# A helical minibinder against ribosomal protein uL24

The binder covers a loop-rich surface of uL24, a large ribosomal subunit protein from Methylorubrum extorquens, where lysine and arginine side chains lie beside small polar and nonpolar ones. The 77-residue minibinder meets it with helices 1 and 4.

Target sequence: MAAKIKKGDTVVVLTGRDAGRSGEVIQVMPKEDKAFVRGVNLVKKHQRQTQNQEGGIISKEAAIQLSNIAVADANGKPTRVGFRILDDGRKVRFAKTTGDQIDG

Starting binder: SEEARAMINMAIMVLEDVAEEVKDEEKREKIRKIVEELKRATPSDYERLAEELEELYKLLPMPDLKMVLYLLRSLAQ

Structure prediction before any mutation:
Amino acid sequence: MAAKIKKGDTVVVLTGRDAGRSGEVIQVMPKEDKAFVRGVNLVKKHQRQTQNQEGGIISKEAAIQLSNIAVADANGKPTRVGFRILDDGRKVRFAKTTGDQIDG
Amino acid sequence: SEEARAMINMAIMVLEDVAEEVKDEEKREKIRKIVEELKRATPSDYERLAEELEELYKLLPMPDLKMVLYLLRSLAQ
């Protein structure tokens, strides 16, 4: 669930307007079952002018349901995430599609 | 093609995992039926199978089914 998708992961959008788009996870909100993904689910927001910045309408990422994204494997395809315990006791994620380890 | 075969195999793998997680026997059987159809599917079947899975998703909104829908719709293009 939330442990399967972490900040910094590359994910593929599965449904909706952005289906097929990939992006890096900026932030995960596990209690809300949502995340922010760079370049995905962009909405227009009115930004008030600041001392060094002109105000106006900007695009900013809105939260997207975790169920609508999947971790991308090495080929850029969506994959399920499995867990494997290494010989030194560390628990790491791997892509079930390719068998490749996701965690370094 | 080799790419299409890989996508079908991934879809089957995910659905089999989902079937093991589902407790409702009627819904589990529907998943297994789709798996058997995928094993025998030709390109003309993928849109129909996606529609069947979409209907199942309404009853069983599991995230993994969205992944399979993505794969089937990609194959149907």

Every structure and binding outcome here is a computed prediction, never a measurement. Each candidate is made from, and compared with, the template, meaning the best design so far. Residues belong to the binder unless marked as the target's.

## Helix 4

P63 rests against target S67, and D64 forms a salt bridge with target R80. Does changing P to N at position 63 and D to G at position 64 weaken or strengthen predicted binding? It weakens it, and the model finds no reliable pose. Glycine cannot pair with arginine and tends to loosen helices, though either substitution could be responsible.

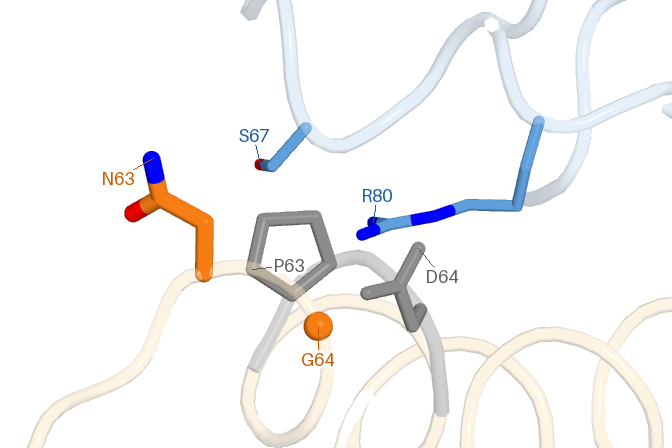
P to N at 63 and D to G at 64 beside target S67 and R80, with old side chains gray, new ones orange and target residues blue. Each close-up shows one of several predicted models, with close polar atoms joined by dashes; the text goes by what most predictions agree on, which may be fewer bonds.

M67 lies against target P78, T79 and R80. How does binding shift, if at all, with M to F at position 67? The prediction shifts downward, and the binder's placement becomes uncertain. A rigid ring may not fit where flexible methionine does.

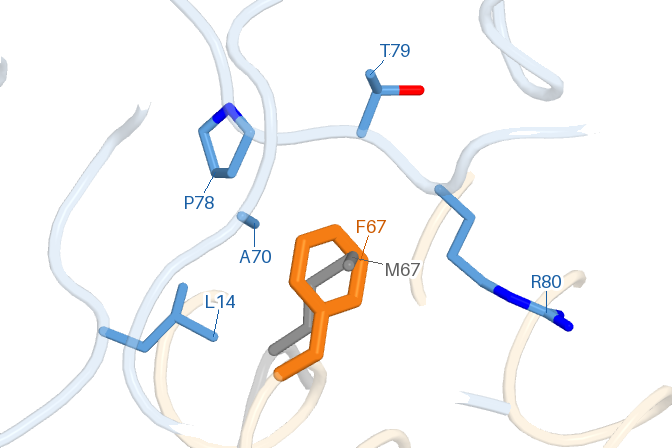
M to F at 67, with target L14, A70, P78, T79 and R80.

L71 only grazes target P78. Would skipping L to W at position 71 mean missing a better binder? No, predicted binding declines, with no dependable pose. Tryptophan may be too bulky for this edge of the interface.

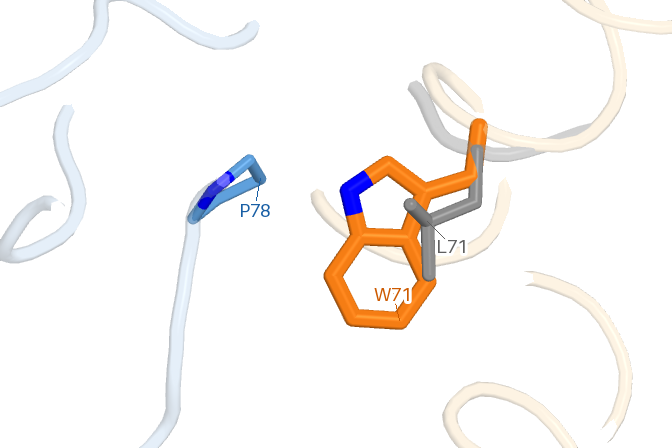
L to W at 71, laid onto the template's pose beside target P78.

Y70 covers target V12, L14, G20 and P78. Does Y to V at position 70 send binding up, down or leave it flat? It is predicted to stay about flat, so the starting design remains the template. The pose is uncertain, however, making this weak evidence that the ring is dispensable.

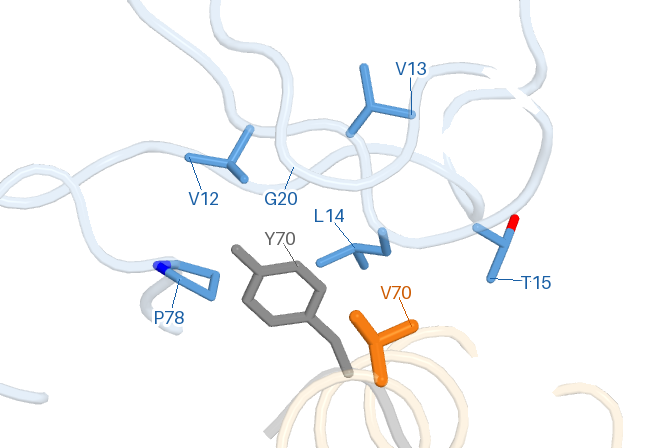
Y to V at 70, laid onto the template's pose near target V12, L14, G20 and P78.

## Helix 1 and the target's basic residues

A6 has no lasting contact, while M10 leans on target T97. Does A to S at position 6 with M to T at position 10 weaken or strengthen binding? It strengthens predicted binding greatly, and both substitutions enter the template. S6 stays clear of the target, T10 keeps the T97 contact, and E3 now reaches target K77. Perhaps the shorter residue at 10 lets the helix settle closer, but neither change is tested alone.

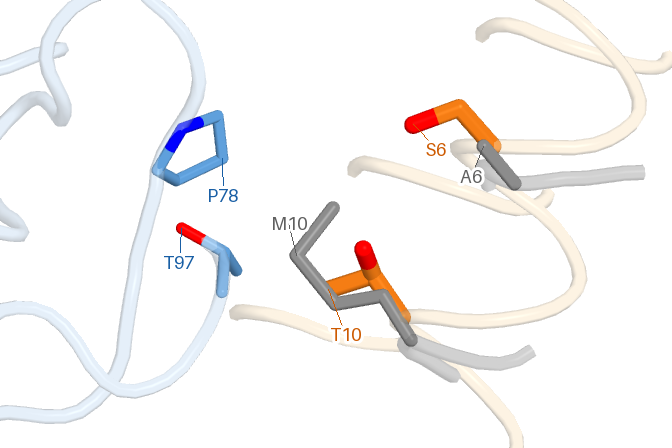
M to T at 10 and A to S at 6, with target P78 and T97.

In this template, salt bridges join E3 to target K77, D17 to target R80 and K96, and E21 to target R80, while L71 touches target P78. How does binding shift with E to D at position 3, D to Y at 17, E to Q at 21 and L to I at 71? It falls steeply in the prediction. Y17 lies against target R80, but the other three lose contact. Giving up the salt bridges to this basic surface is the likeliest cause.

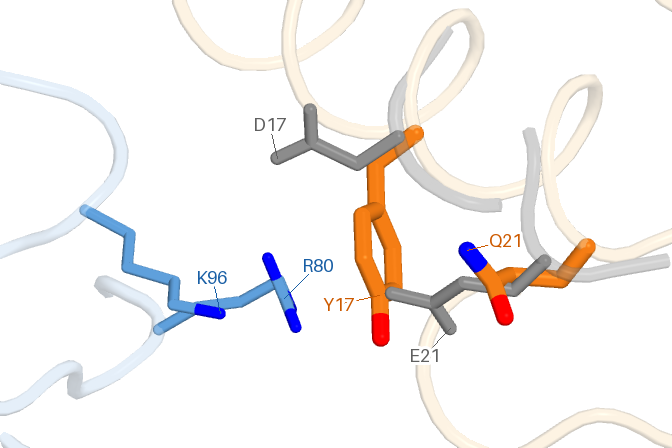
D to Y at 17 and E to Q at 21, with target R80 and K96.

## Beside target S67 and N68

P63 touches target S67, and K66 hydrogen-bonds to target S67 and N68. Would passing over P to A at position 63 with K to N at position 66 mean missing a better binder? Yes, the pair is predicted to bind better and is carried forward. A63 keeps its contact, N66 bonds to target N68 and the backbone of target S67, and M67 gains target L14. A compact amide may suit this polar spot, or alanine may improve the helix.

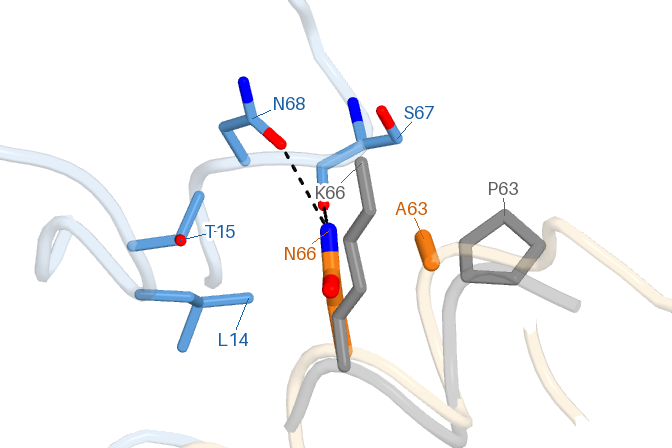
K to N at 66 and P to A at 63, with target L14, T15, S67 and N68.

E21 pairs with target R80, and N66 makes the hydrogen bonds just described. Is binding up, down or flat with E to L at position 21 and N to R at position 66? Far down, by prediction. R66 keeps those bonds and adds target L14 and T15, but L21 makes no stable contact. D17 also loses its bridge to target K96, and M67 loses target L14. Removing an acid while adding a positive charge probably suits this basic surface poorly.

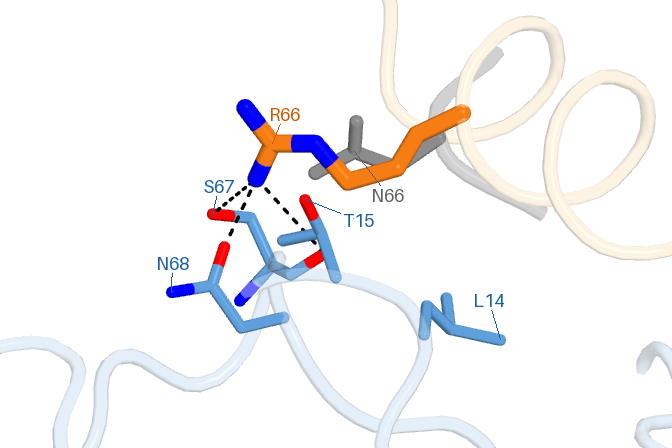
N to R at 66, with target L14, T15, S67 and N68.

## Around target R80, K96 and T97

M13 just brushes target K96, and V18 has no regular contact. Does M to I at position 13 with V to I at position 18 weaken or strengthen binding? It weakens modelled binding sharply. Neither isoleucine holds a contact. Y70 gains target V12, but the D17 bridge to target K96 and the M67 contact with target L14 disappear, suggesting that the binder sits differently.

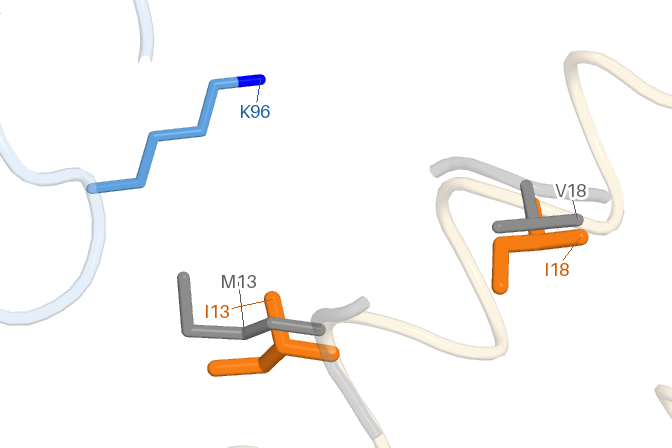
M to I at 13 and V to I at 18, with target K96.

V14 sits against target R80, while E51, in helix 3, has no steady partner on the target. How does binding shift with V to T at position 14 and E to R at position 51? The prediction hardly moves, and the template stays. T14, similar in shape to valine, still meets target R80, and R51 forms no lasting contact.

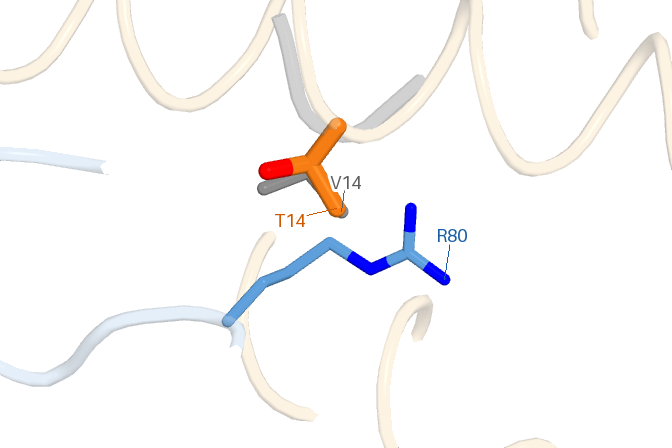
V to T at 14, with target R80.

V18 and E36 (helix 2) make no sustained contact, E21 bridges to target R80, and M67 touches target L14, P78, T79 and R80. Would omitting the candidate with V to I at position 18, E to D at 21, E to R at 36 and M to I at 67 mean missing a better binder? Yes, predicted binding improves, and all four are kept.

I18 now meets target R80, D21 retains the bridge, R36 stays off the target, and I67 adds target A70. D17 gains a backbone hydrogen bond with target R80 and packs against target K96, though N66 lets go of target N68. Closer packing around the arginine may explain the gain, but no single substitution can claim it. I18 also appears in the weaker candidate with I13, so its accompanying changes seem to matter.

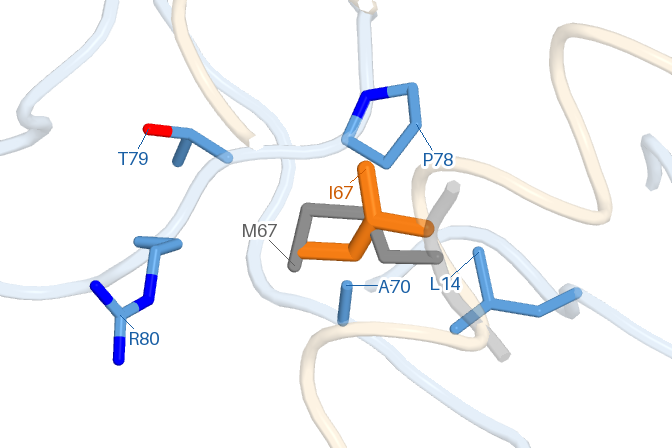
M to I at 67, with target L14, A70, P78, T79 and R80.

V14 still rests on target R80. Is binding up, down or flat with V to T at position 14 alone? Up, in the model, and T14 joins the template. It touches the same arginine, so the contacts do not explain the gain. Its earlier neutral showing comes with R51 and a different template, and either might mask a benefit.

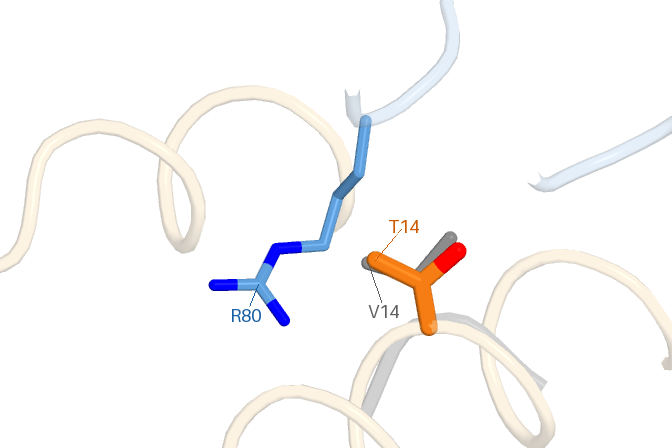
V to T at 14 on the updated template, with target R80.

T10 now only skims target T97. Does T to S at position 10 weaken or strengthen binding? Neither, as the prediction holds about steady, and T10 stays. S10 grazes target K77, D17 adds packing with target R80, and Y70 reaches target V12. Threonine's extra methyl group seems to matter little.

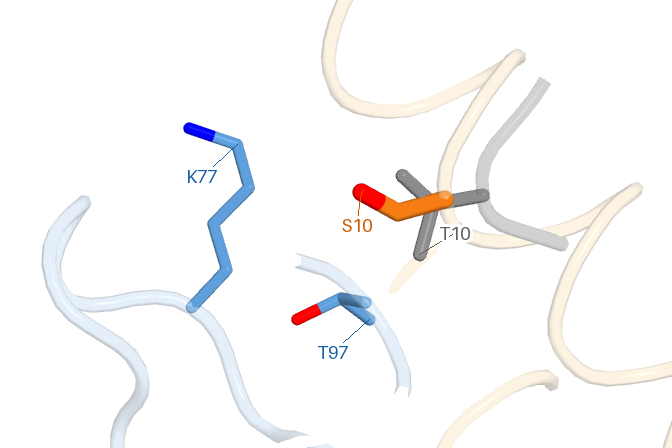
T to S at 10, with target K77 and T97.

## Helix 4 and its surroundings

I67 nestles among target L14, A70, P78, T79 and R80. How does binding shift with I to V at position 67? It drops heavily in the prediction. Valine, just one carbon smaller, touches only target P78. Taken with the phenylalanine result, this suggests a site that needs reach but has little room for a ring.

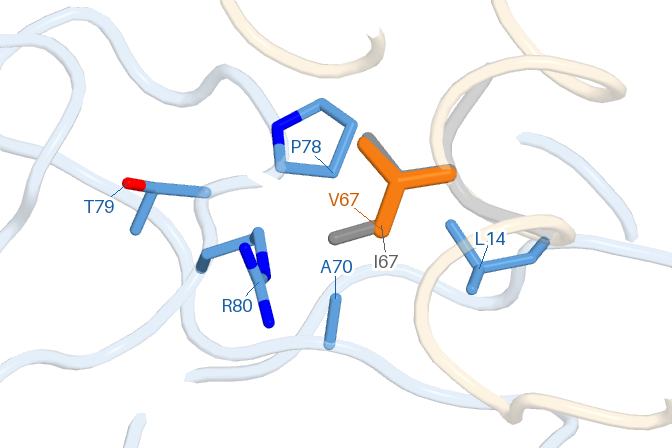
I to V at 67, with target L14, A70, P78, T79 and R80.

E3 and Y57 lightly touch target K77 and S67 respectively, D64 bridges to target R80, and Y70 covers target L14, G20 and P78. Would leaving out E to Q at position 3, Y to L at 57, D to E at 64 and Y to W at 70, made together, mean missing a better binder? No, predicted binding is much poorer, and no trustworthy pose emerges. The longer acid or larger ring may disturb the fit, but the four effects cannot be separated.

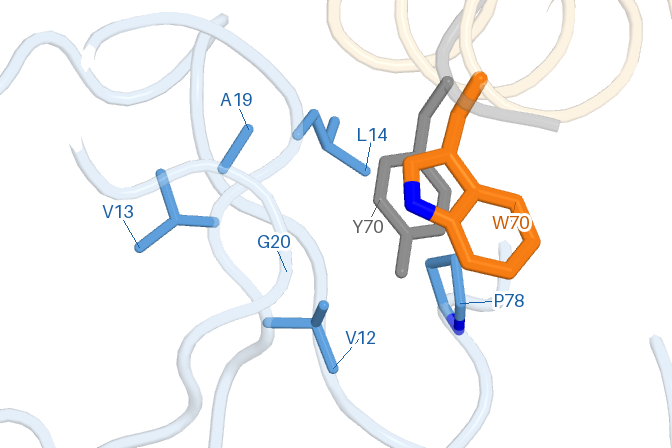
Y to W at 70, with target V12, L14, G20 and P78.

Neither L60, in the loop before helix 4, nor V68 keeps contact with the target. Is binding up, down or flat with L to M at position 60 and V to A at position 68? The prediction is down, so the template stands. The new residues also stay off the target. Contacts offer no explanation, though the binder's own packing may suffer.

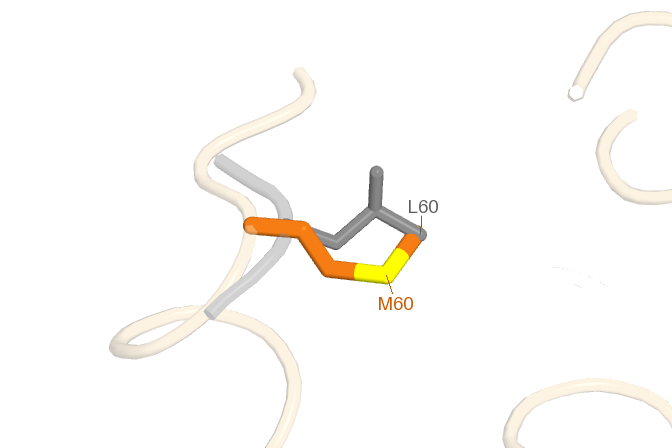
L to M at 60, with no target residue close enough to draw.

## What this target wants

The best design carries S6, T10, T14, I18, D21, R36, A63, N66 and I67. It is predicted to bind far better than the start, with a confidently modelled interface.

Final binder: SEEARSMINTAIMTLEDIAEDVKDEEKREKIRKIVRELKRATPSDYERLAEELEELYKLLPMADLNIVLYLLRSLAQ

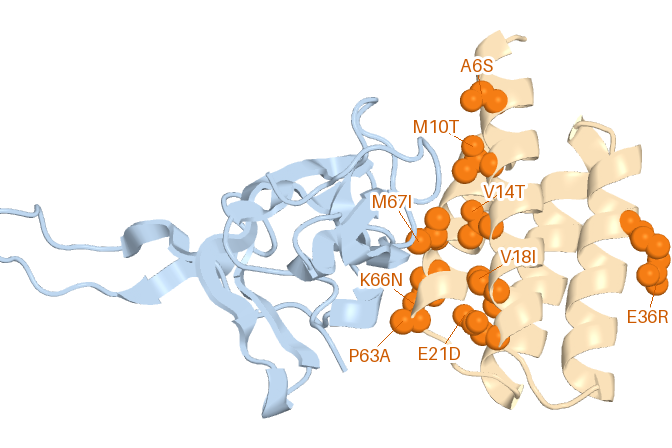
The final complex, with the target pale blue, the binder pale orange and side chains that differ from the start as orange spheres.

The predictions favor surrounding target R80 with acids at binder positions 17, 21 and 64, and packing against it with threonine at 14 and isoleucine at 18. D17 also pairs with target K96, while M13 rests on target T97. Position 67 appears to need a medium-sized nonpolar side chain such as isoleucine, reaching from target L14 and A70 to the loop at target P78. Tyrosine at 70 covers the adjoining patch, although its necessity is unsettled. Alanine at 63 and asparagine at 66 suit target S67, and a small polar residue serves at 10. Most of these preferences rest on grouped substitutions.

The predictions argue most directly against phenylalanine or valine at 67 and tryptophan at 71. Less directly, they discourage removing the acids around target R80, placing arginine at 66 or isoleucine at 13, and assuming that residues without target contacts can be changed freely.